Scientist: Here are the two chains. The target is TorD, a molecular chaperone from Pseudomonadota, and the binder is a nanobody.
Target, TorD: MNTMTVTLADVAEWLSAQFLAPPDAAMVEAARSVRGQLLLAQMGALLDRPDEMGRLRSLLSADAVPVVVQGLQRSHVALFEGIFRNRSVAPYASVWDGTGRLFGPAVERMQRLLHDLDIRLDEGFHEPPDHLGVQLLALAEALRQPQAARVARVLDELAWTERFAAALGRLDGDGYFGVAARLLPPLLERAGQAVQQAALAQQDAQRAIVCTPGQVQQDASALPACDMQAQVA
Starting binder: QVQLVETGGGLVQPGGSLRLSCTASGFSISSYSMTWYRQAPGKQRELVAVIKRLFETTNYTDSVRGRFTISRDNTKNMVYLQMNSLKPEDTAVYYCNVLHRSSWGQGTQVTVSS

Predicted starting complex, target first:
Amino acid sequence: MNTMTVTLADVAEWLSAQFLAPPDAAMVEAARSVRGQLLLAQMGALLDRPDEMGRLRSLLSADAVPVVVQGLQRSHVALFEGIFRNRSVAPYASVWDGTGRLFGPAVERMQRLLHDLDIRLDEGFHEPPDHLGVQLLALAEALRQPQAARVARVLDELAWTERFAAALGRLDGDGYFGVAARLLPPLLERAGQAVQQAALAQQDAQRAIVCTPGQVQQDASALPACDMQAQVA
Amino acid sequence: QVQLVETGGGLVQPGGSLRLSCTASGFSISSYSMTWYRQAPGKQRELVAVIKRLFETTNYTDSVRGRFTISRDNTKNMVYLQMNSLKPEDTAVYYCNVLHRSSWGQGTQVTVSS
Repeated sequence: MNTMTVTLADVAEWLSAQFLAPPDAAMVEAARSVRGQLLLAQMGALLDRPDEMGRLRSLLSADAVPVVVQGLQRSHVALFEGIFRNRSVAPYASVWDGTGRLFGPAVERMQRLLHDLDIRLDEGFHEPPDHLGVQLLALAEALRQPQAARVARVLDELAWTERFAAALGRLDGDGYFGVAARLLPPLLERAGQAVQQAALAQQDAQRAIVCTPGQVQQDASALPACDMQAQVA
Repeated sequence: QVQLVETGGGLVQPGGSLRLSCTASGFSISSYSMTWYRQAPGKQRELVAVIKRLFETTNYTDSVRGRFTISRDNTKNMVYLQMNSLKPEDTAVYYCNVLHRSSWGQGTQVTVSS
């Protein structure tokens, strides 16, 4: 039987789901199982955030499933849909791009990015493409079809989320969505590190090709006195 | 090359059963949440079933719940849709895909004729 190994793409997709909609009964029931607890613990370990994930696991198990689901639904509405009274935190990049308005330039950039990533959102999907949840779906897809430039583009679009997570944390404290948002900075950091490692490995491979005799496209007059050791030093 | 090929469609009487298969090549389905969609003549493509990568939870559109079952075999790189108690309104081209991916294969035709 194959042992499931949680990846950064899995964490991105899971967090996307949490911010797009509150956990439903099926997710809460799955999370309570022995296997579900192990998978959540793996996410926490992958991000070096075992305490945060432990808190989320505790909250998902705090009461009967219907009570937990109802509480999460109420919290999600209050935090993300309550525009009045300034007791909510808008999960849209355009709001954080300095204008404070919905439907800013991030929407058009995300439309192009989703197209380039081959992502289609279902007919009933009502969030704009710069919603945190959509951006996290894009991150998950970019990580699964790894092209360093695509991951970097998505990470650039997510740059606002550090400020979002801080604001949500001040509002929600150790509540479910406040704690879930604390997983965003380490996720983005780890994704960026993976992109940098892949880019450095590709650059090193390209340098080795350039320095070998018979590089196909290298001009003979431009063939340097290539010293692999000197370039590494 | 990434490819998803749907098979198992055909003509069946109301109340009958079919099992659709989706064979993936060029990537491993074990890393993805997988779906079945369908498109009836003159209608938009609609989600039928999802099986999530993490937790392997399943979900279905209301019109097929209790009659259809999505499953996966990661070792064979295949996704299945077991369709029981078929109705004329289930007549459509069925497509499998990675959740949220926009590109589609050719699909497989299911026809339920009274």
What does the binding site look like?

Colleague: On TorD, helices supply a greasy patch that includes Trp14, Met27, Ala30, Leu39, Leu40 and Met43. Around it sit charged residues: Asp10, Glu13, Glu141 and Arg144 on helices, Asp118 on a loop. The nanobody reaches them with its three binding loops, CDR1, CDR2 and CDR3, numbered here straight along the chain. All of this, structures and rankings alike, is computed rather than measured, so experiments could tell a different story.

Scientist: Take Arg53His + Ser102Phe first. In the starting design, CDR2's Arg53 forms a salt bridge with the target's Asp10, hydrogen-bonds to the backbone of Thr5 and lies near the like-charged Arg144. CDR3's Ser102 hydrogen-bonds to Asp118 and touches Arg120. What does the pair do?

Colleague: The prediction puts it level with the parent sequence, which stays as it is. His53 hydrogen-bonds to Asp10, Glu13 and Arg144, while Phe102 keeps only the contact with Arg120. Perhaps the new polar contacts at 53 offset those lost at 102.

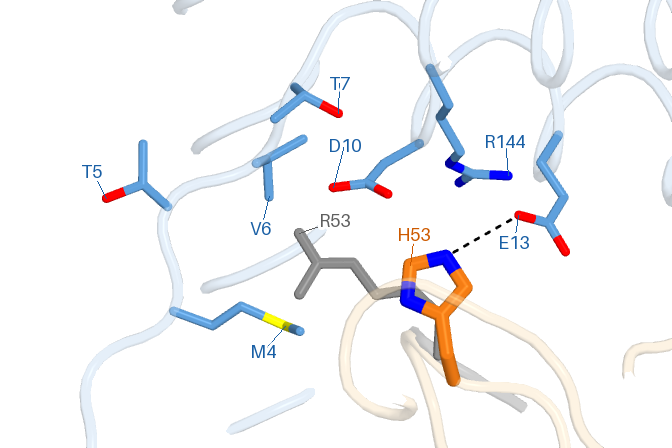
Arg53His beside TorD's Met4, Asp10, Glu13 and Arg144, with the old side chain in gray, the new one in orange and the target in blue. Each close-up shows one of several predicted models, with close polar atoms joined by dashes; the text follows the consensus of the predictions, so the two can differ.

Scientist: Next, Arg53Lys + Leu54Phe. Arg53 is as before, and its CDR2 neighbor Leu54 lies against the target's Met4, Trp14, Leu39 and Met43.

Colleague: This mutant comes out behind in the prediction, so neither mutation is kept. Lys53 retains the salt bridge with Asp10 but loses Met4 and Thr5. Phe54 touches Asp10, Trp14 and Met43, no longer Met4 or Leu39. The larger ring may fit this spot less well than leucine, though the pair can't be separated.

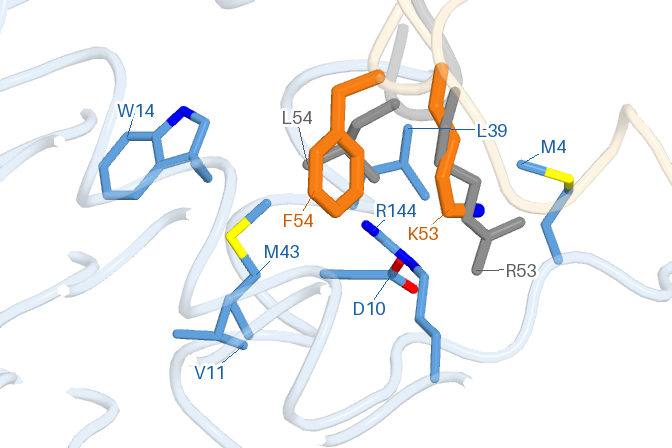
Leu54Phe and Arg53Lys near TorD's Asp10, Trp14, Leu39 and Met43.

Scientist: What about Arg53Pro + His100Leu? His100, in CDR3, pairs backbone to backbone with the target's Arg120 and rests on Leu137.

Colleague: The modelled interaction gets weaker, and the parent sequence stands. Pro53 touches only Glu13. Leu100 sits near Leu121 and Leu137 but makes only slight contact, and the backbone pairing with Arg120 is gone. That lost pairing may contribute, but the proline could matter too.

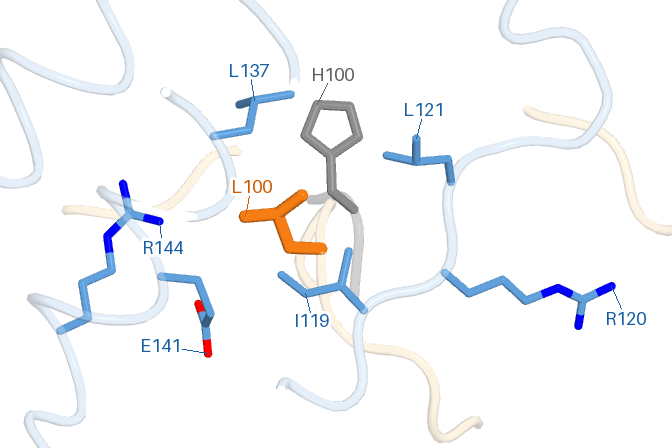
His100Leu near TorD's Arg120, Leu121 and Leu137.

Scientist: Now CDR1, with Ser31Trp + Tyr32Asn. Ser31 offers a backbone hydrogen bond to the target's Arg144, and Tyr32 lies against that same arginine.

Colleague: Predicted binding drops a long way, and both mutations are discarded. Trp31 keeps the backbone hydrogen bond and adds contact with Thr7. Asn32, though, hardly meets Arg144. A likely factor is the loss of tyrosine's broad aromatic face beside that arginine, though Trp31 may share the blame.

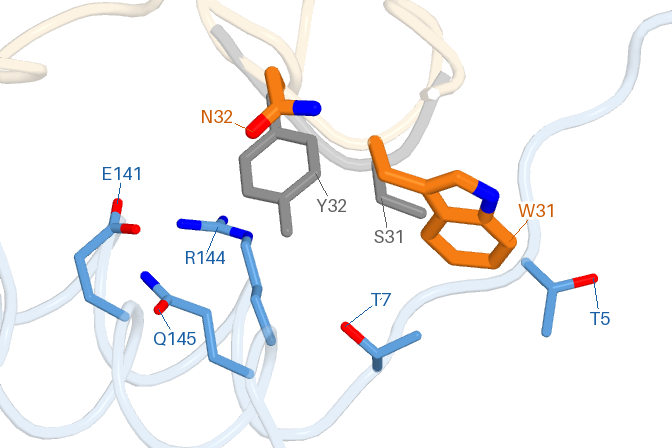
Ser31Trp and Tyr32Asn near TorD's Thr7, Glu141 and Arg144.

Scientist: Arg53Ile + Arg101Ser removes two positive charges. Arg53 has its contacts with Asp10 and Thr5, while Arg101 in CDR3 forms a salt bridge with the target's Glu141 and touches Asp118.

Colleague: It falls far behind the parent sequence in the prediction, which is therefore unchanged. The model gives no trustworthy placement for this mutant, so its new contacts can't be read. Serine has no charge to answer Glu141, which plausibly hurts, but the isoleucine isn't cleared.

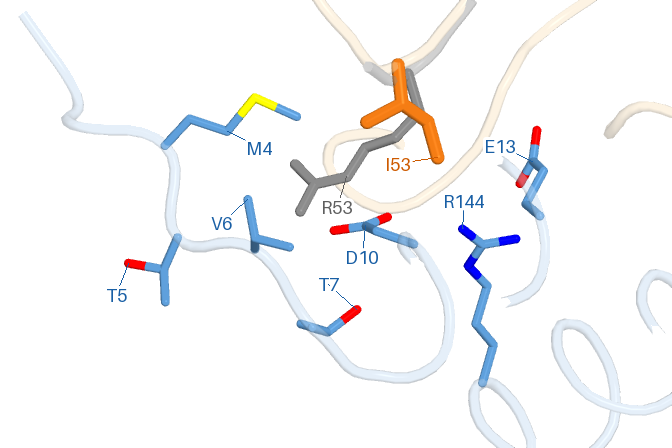
Arg53Ile, laid onto the earlier design's pose, near TorD's Met4, Asp10 and Arg144.

Scientist: A single mutation, then: Ser102Thr. Ser102 has its several hydrogen bonds to Asp118, including a backbone-to-backbone pairing.

Colleague: Small as the change is, the modelled interaction weakens, and serine stays. Thr102 still hydrogen-bonds to Asp118 and touches Arg120, but the backbone-to-backbone pairing disappears. The contacts don't fully explain the result. Size alone is a poor answer, since the much larger Phe102 came out level in its pair.

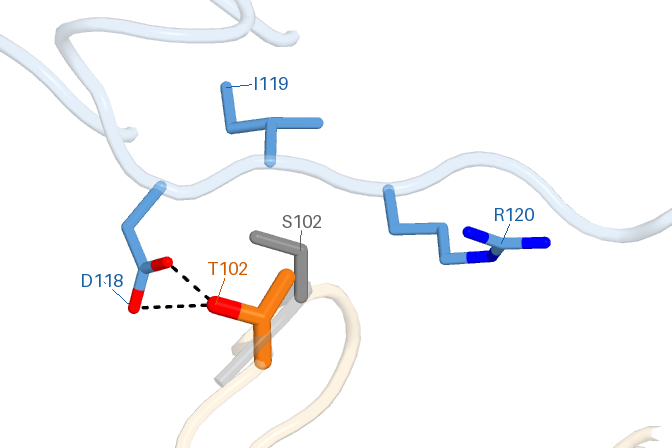
Ser102Thr near TorD's Asp118, Ile119 and Arg120.

Scientist: Consider Leu54Ile + Ser103Tyr. Leu54 covers Met4, Trp14, Leu39 and Met43, and Ser103 hydrogen-bonds to Asp118.

Colleague: Here the prediction comes out ahead, and both mutations join the parent sequence. Ile54 touches Asp10 and Met43, and Tyr103 only grazes Asp118. Elsewhere, Arg101 gains a salt bridge with Asp118 alongside the one with Glu141, and Arg53 is no longer close to Arg144. The extra charge pairing may help, but which mutation brings it about is unclear.

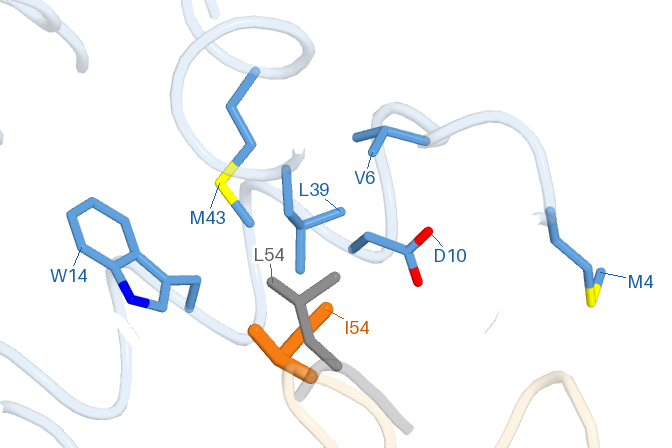
Leu54Ile near TorD's Asp10, Trp14, Leu39 and Met43.

Scientist: On that updated parent, try Tyr32Phe + Phe55Tyr: one hydroxyl removed, another added. Tyr32 rests on Arg144. Phe55, in CDR2, is surrounded by the target's Met27, Ala30, Ala31, Gly36, Leu39 and Leu40.

Colleague: A large loss in predicted binding, so both original residues stay. The model doesn't settle on a reliable pose for either new side chain. One plausible cost is placing a polar hydroxyl among such greasy neighbors, but the change at 32 is tangled up with it.

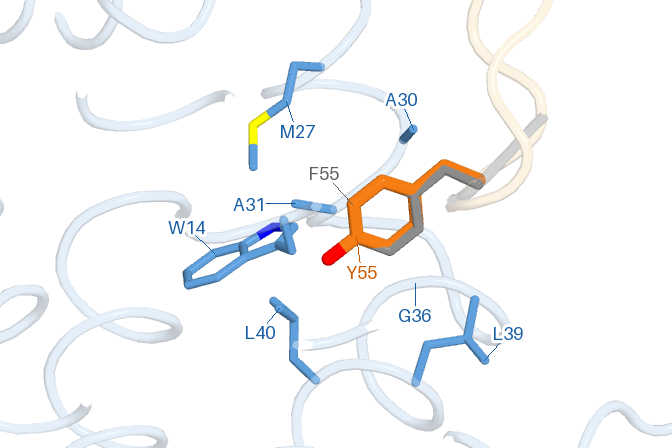
Phe55Tyr near TorD's Met27, Ala30, Leu39 and Leu40.

Scientist: And Arg101Lys alone? The arginine now has salt bridges with both Asp118 and Glu141, plus a hydrogen bond to the backbone of Asp118.

Colleague: Lysine strengthens the modelled interaction, and it is carried forward. Lys101 keeps the salt bridge with Glu141, gives up the one with Asp118, and hydrogen-bonds to the backbones of Leu117 and Asp118. The positive charge is preserved, and the added reach to Leu117 may account for the gain.

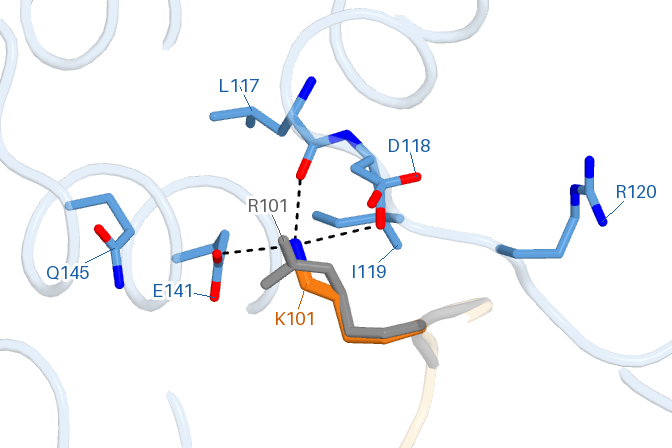
Arg101Lys near TorD's Leu117, Asp118 and Glu141.

Scientist: Then Tyr32Trp + Ile54Ser. In the current parent, Tyr32 hydrogen-bonds to Glu141 as well as lying on Arg144, and Ile54 touches Asp10 and Met43.

Colleague: It ends up far behind in the prediction, and the parent sequence doesn't move. Neither new residue has a dependable position, so the contacts say little. Serine gives up isoleucine's greasy surface, and tryptophan lacks tyrosine's hydroxyl; either could matter.

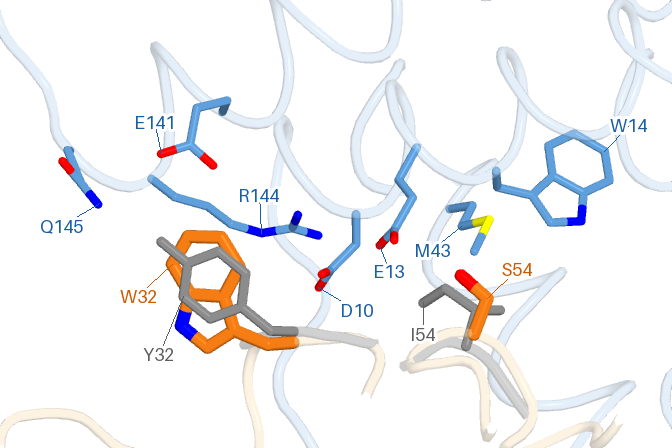
Ile54Ser and Tyr32Trp near TorD's Asp10, Met43, Glu141 and Arg144.

Scientist: Phe55Tyr returns, this time with Lys101His. Phe55 is still in its greasy surroundings, and Lys101 has its salt bridge with Glu141.

Colleague: Again the predicted interaction weakens greatly, and neither mutation is retained. This time Tyr55 is placed: it hydrogen-bonds to Trp14 and keeps most of its neighbors, losing Met27. His101 hydrogen-bonds to Glu141 without a salt bridge. Histidine usually carries less positive charge than lysine, which may explain part of the drop.

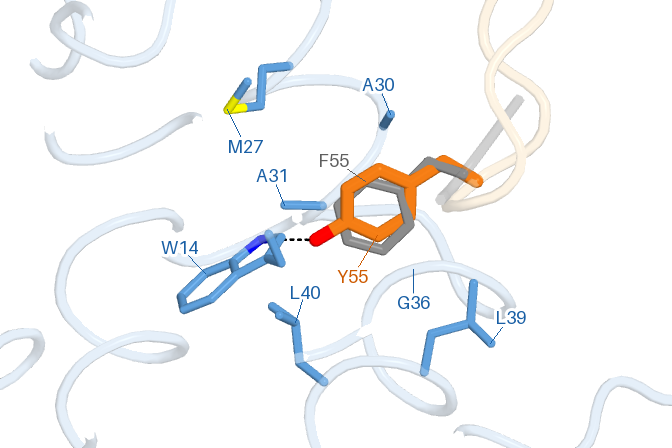
Phe55Tyr near TorD's Trp14, Ala30, Leu39 and Leu40.

Scientist: Two conservative swaps: Ile54Val + Lys101Arg. Ile54 meets Asp10 and Met43, and Lys101 holds Glu141 and the backbones of Leu117 and Asp118.

Colleague: The mutant trails the parent sequence in the prediction, so isoleucine and lysine remain. Val54 touches the same two residues. Arg101 keeps the salt bridge but loses the hydrogen bond to Leu117's backbone. That fits the earlier gain from Arg101Lys, although valine's smaller side chain may also cost something.

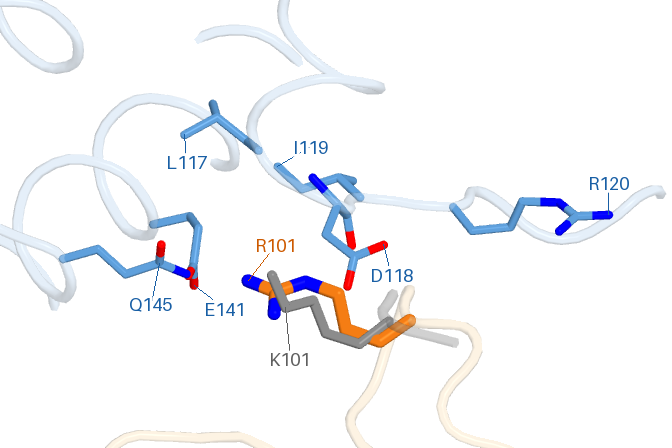
Lys101Arg near TorD's Leu117, Asp118 and Glu141.

Scientist: Ser31His + Arg53Ala touches both CDR1 and CDR2. Ser31 gives only its backbone hydrogen bond to Arg144, while Arg53 has the salt bridge with Asp10 and reaches Met4 and Thr5.

Colleague: Predicted binding improves, and both mutations enter the parent sequence. Ala53 has no steady contact with the target. His31 keeps the backbone hydrogen bond, touches Met4 and hydrogen-bonds to Asp10, so it may take over part of arginine's role. Phe55 also gains Trp14 and Met43. The two mutations can't be credited separately.

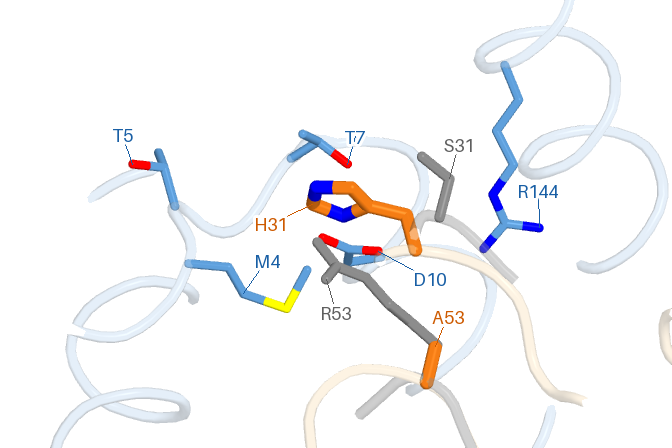
Ser31His and Arg53Ala near TorD's Met4, Asp10 and Arg144.

Scientist: Ile54Ser on its own, now that Ile54 touches Met4 and Asp10 and makes a backbone hydrogen bond to the target's Arg35?

Colleague: It is weaker in the prediction, and isoleucine stays. Ser54 makes only faint contact with Met4, Asp10 and Met43, and the hydrogen bond to Arg35 is lost. Serine is small and polar, so it probably covers the greasy part of this site poorly.

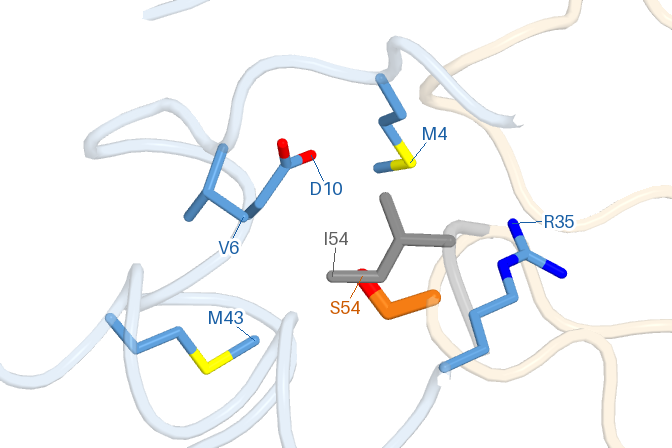
Ile54Ser near TorD's Met4, Asp10, Arg35 and Met43.

Scientist: And Lys101Asp, which reverses the charge facing Glu141 and Asp118?

Colleague: The modelled interaction becomes much weaker, so lysine is kept. Asp101 has only loose contact with Asp118 and Arg120, and His100 loses its contact with Phe125. A negative side chain beside Asp118 and Glu141 should be repelled, which fits the size of the drop.

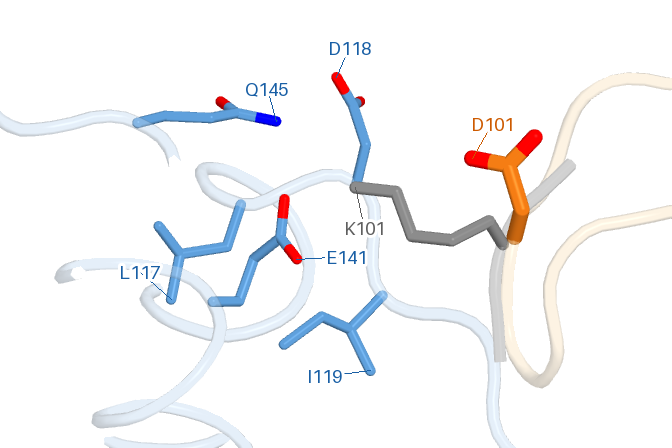
Lys101Asp near TorD's Leu117, Asp118 and Glu141.

Scientist: Which design is the overall best, then?

Colleague: The parent sequence as it now stands, with Ser31His, Arg53Ala, Leu54Ile, Arg101Lys and Ser103Tyr. It is predicted to bind far better than the start.
Final binder: QVQLVETGGGLVQPGGSLRLSCTASGFSISHYSMTWYRQAPGKQRELVAVIKAIFETTNYTDSVRGRFTISRDNTKNMVYLQMNSLKPEDTAVYYCNVLHKSYWGQGTQVTVSS

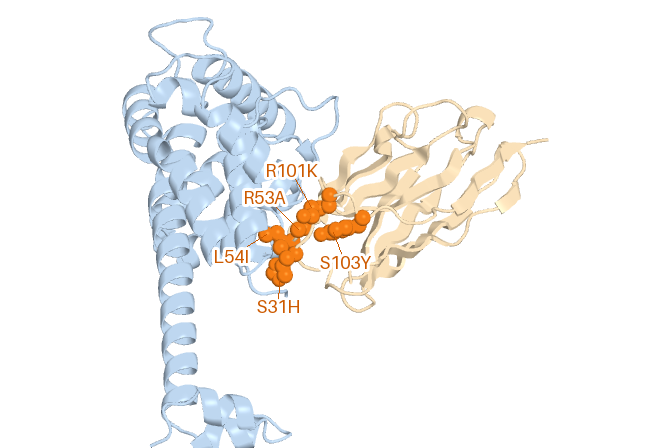
The whole final complex, with TorD in pale blue, the nanobody in pale orange and the side chains that differ from the start as orange spheres.

Scientist: What does this target want from a binder?

Colleague: The predictions favor a greasy center with matched charges around it. Position 55 carries the center: keep phenylalanine, since both mutants with tyrosine fall far behind, though never with tyrosine alone. At 54, isoleucine looks best; serine is weaker even by itself, while phenylalanine and valine lose only in pairs.

At 101, facing Glu141, use a positive side chain, preferably lysine. Arginine serves less well, and aspartate is the clearest thing to avoid. Serine and histidine also do badly there, each with a partner mutation.

At 32, keep tyrosine beside Arg144 and Glu141; asparagine, phenylalanine and tryptophan all sit in mutants that fall far behind, but always in company. His31 with Ala53 is favored as a pair, suggesting that Asp10 can be met from CDR1 and that position 53 needs no charge. In CDR3, Ser102 is safer than threonine, and His100 is worth keeping, though its only replacement came with Pro53. Tyr103 arrived with Ile54, so its own value remains open.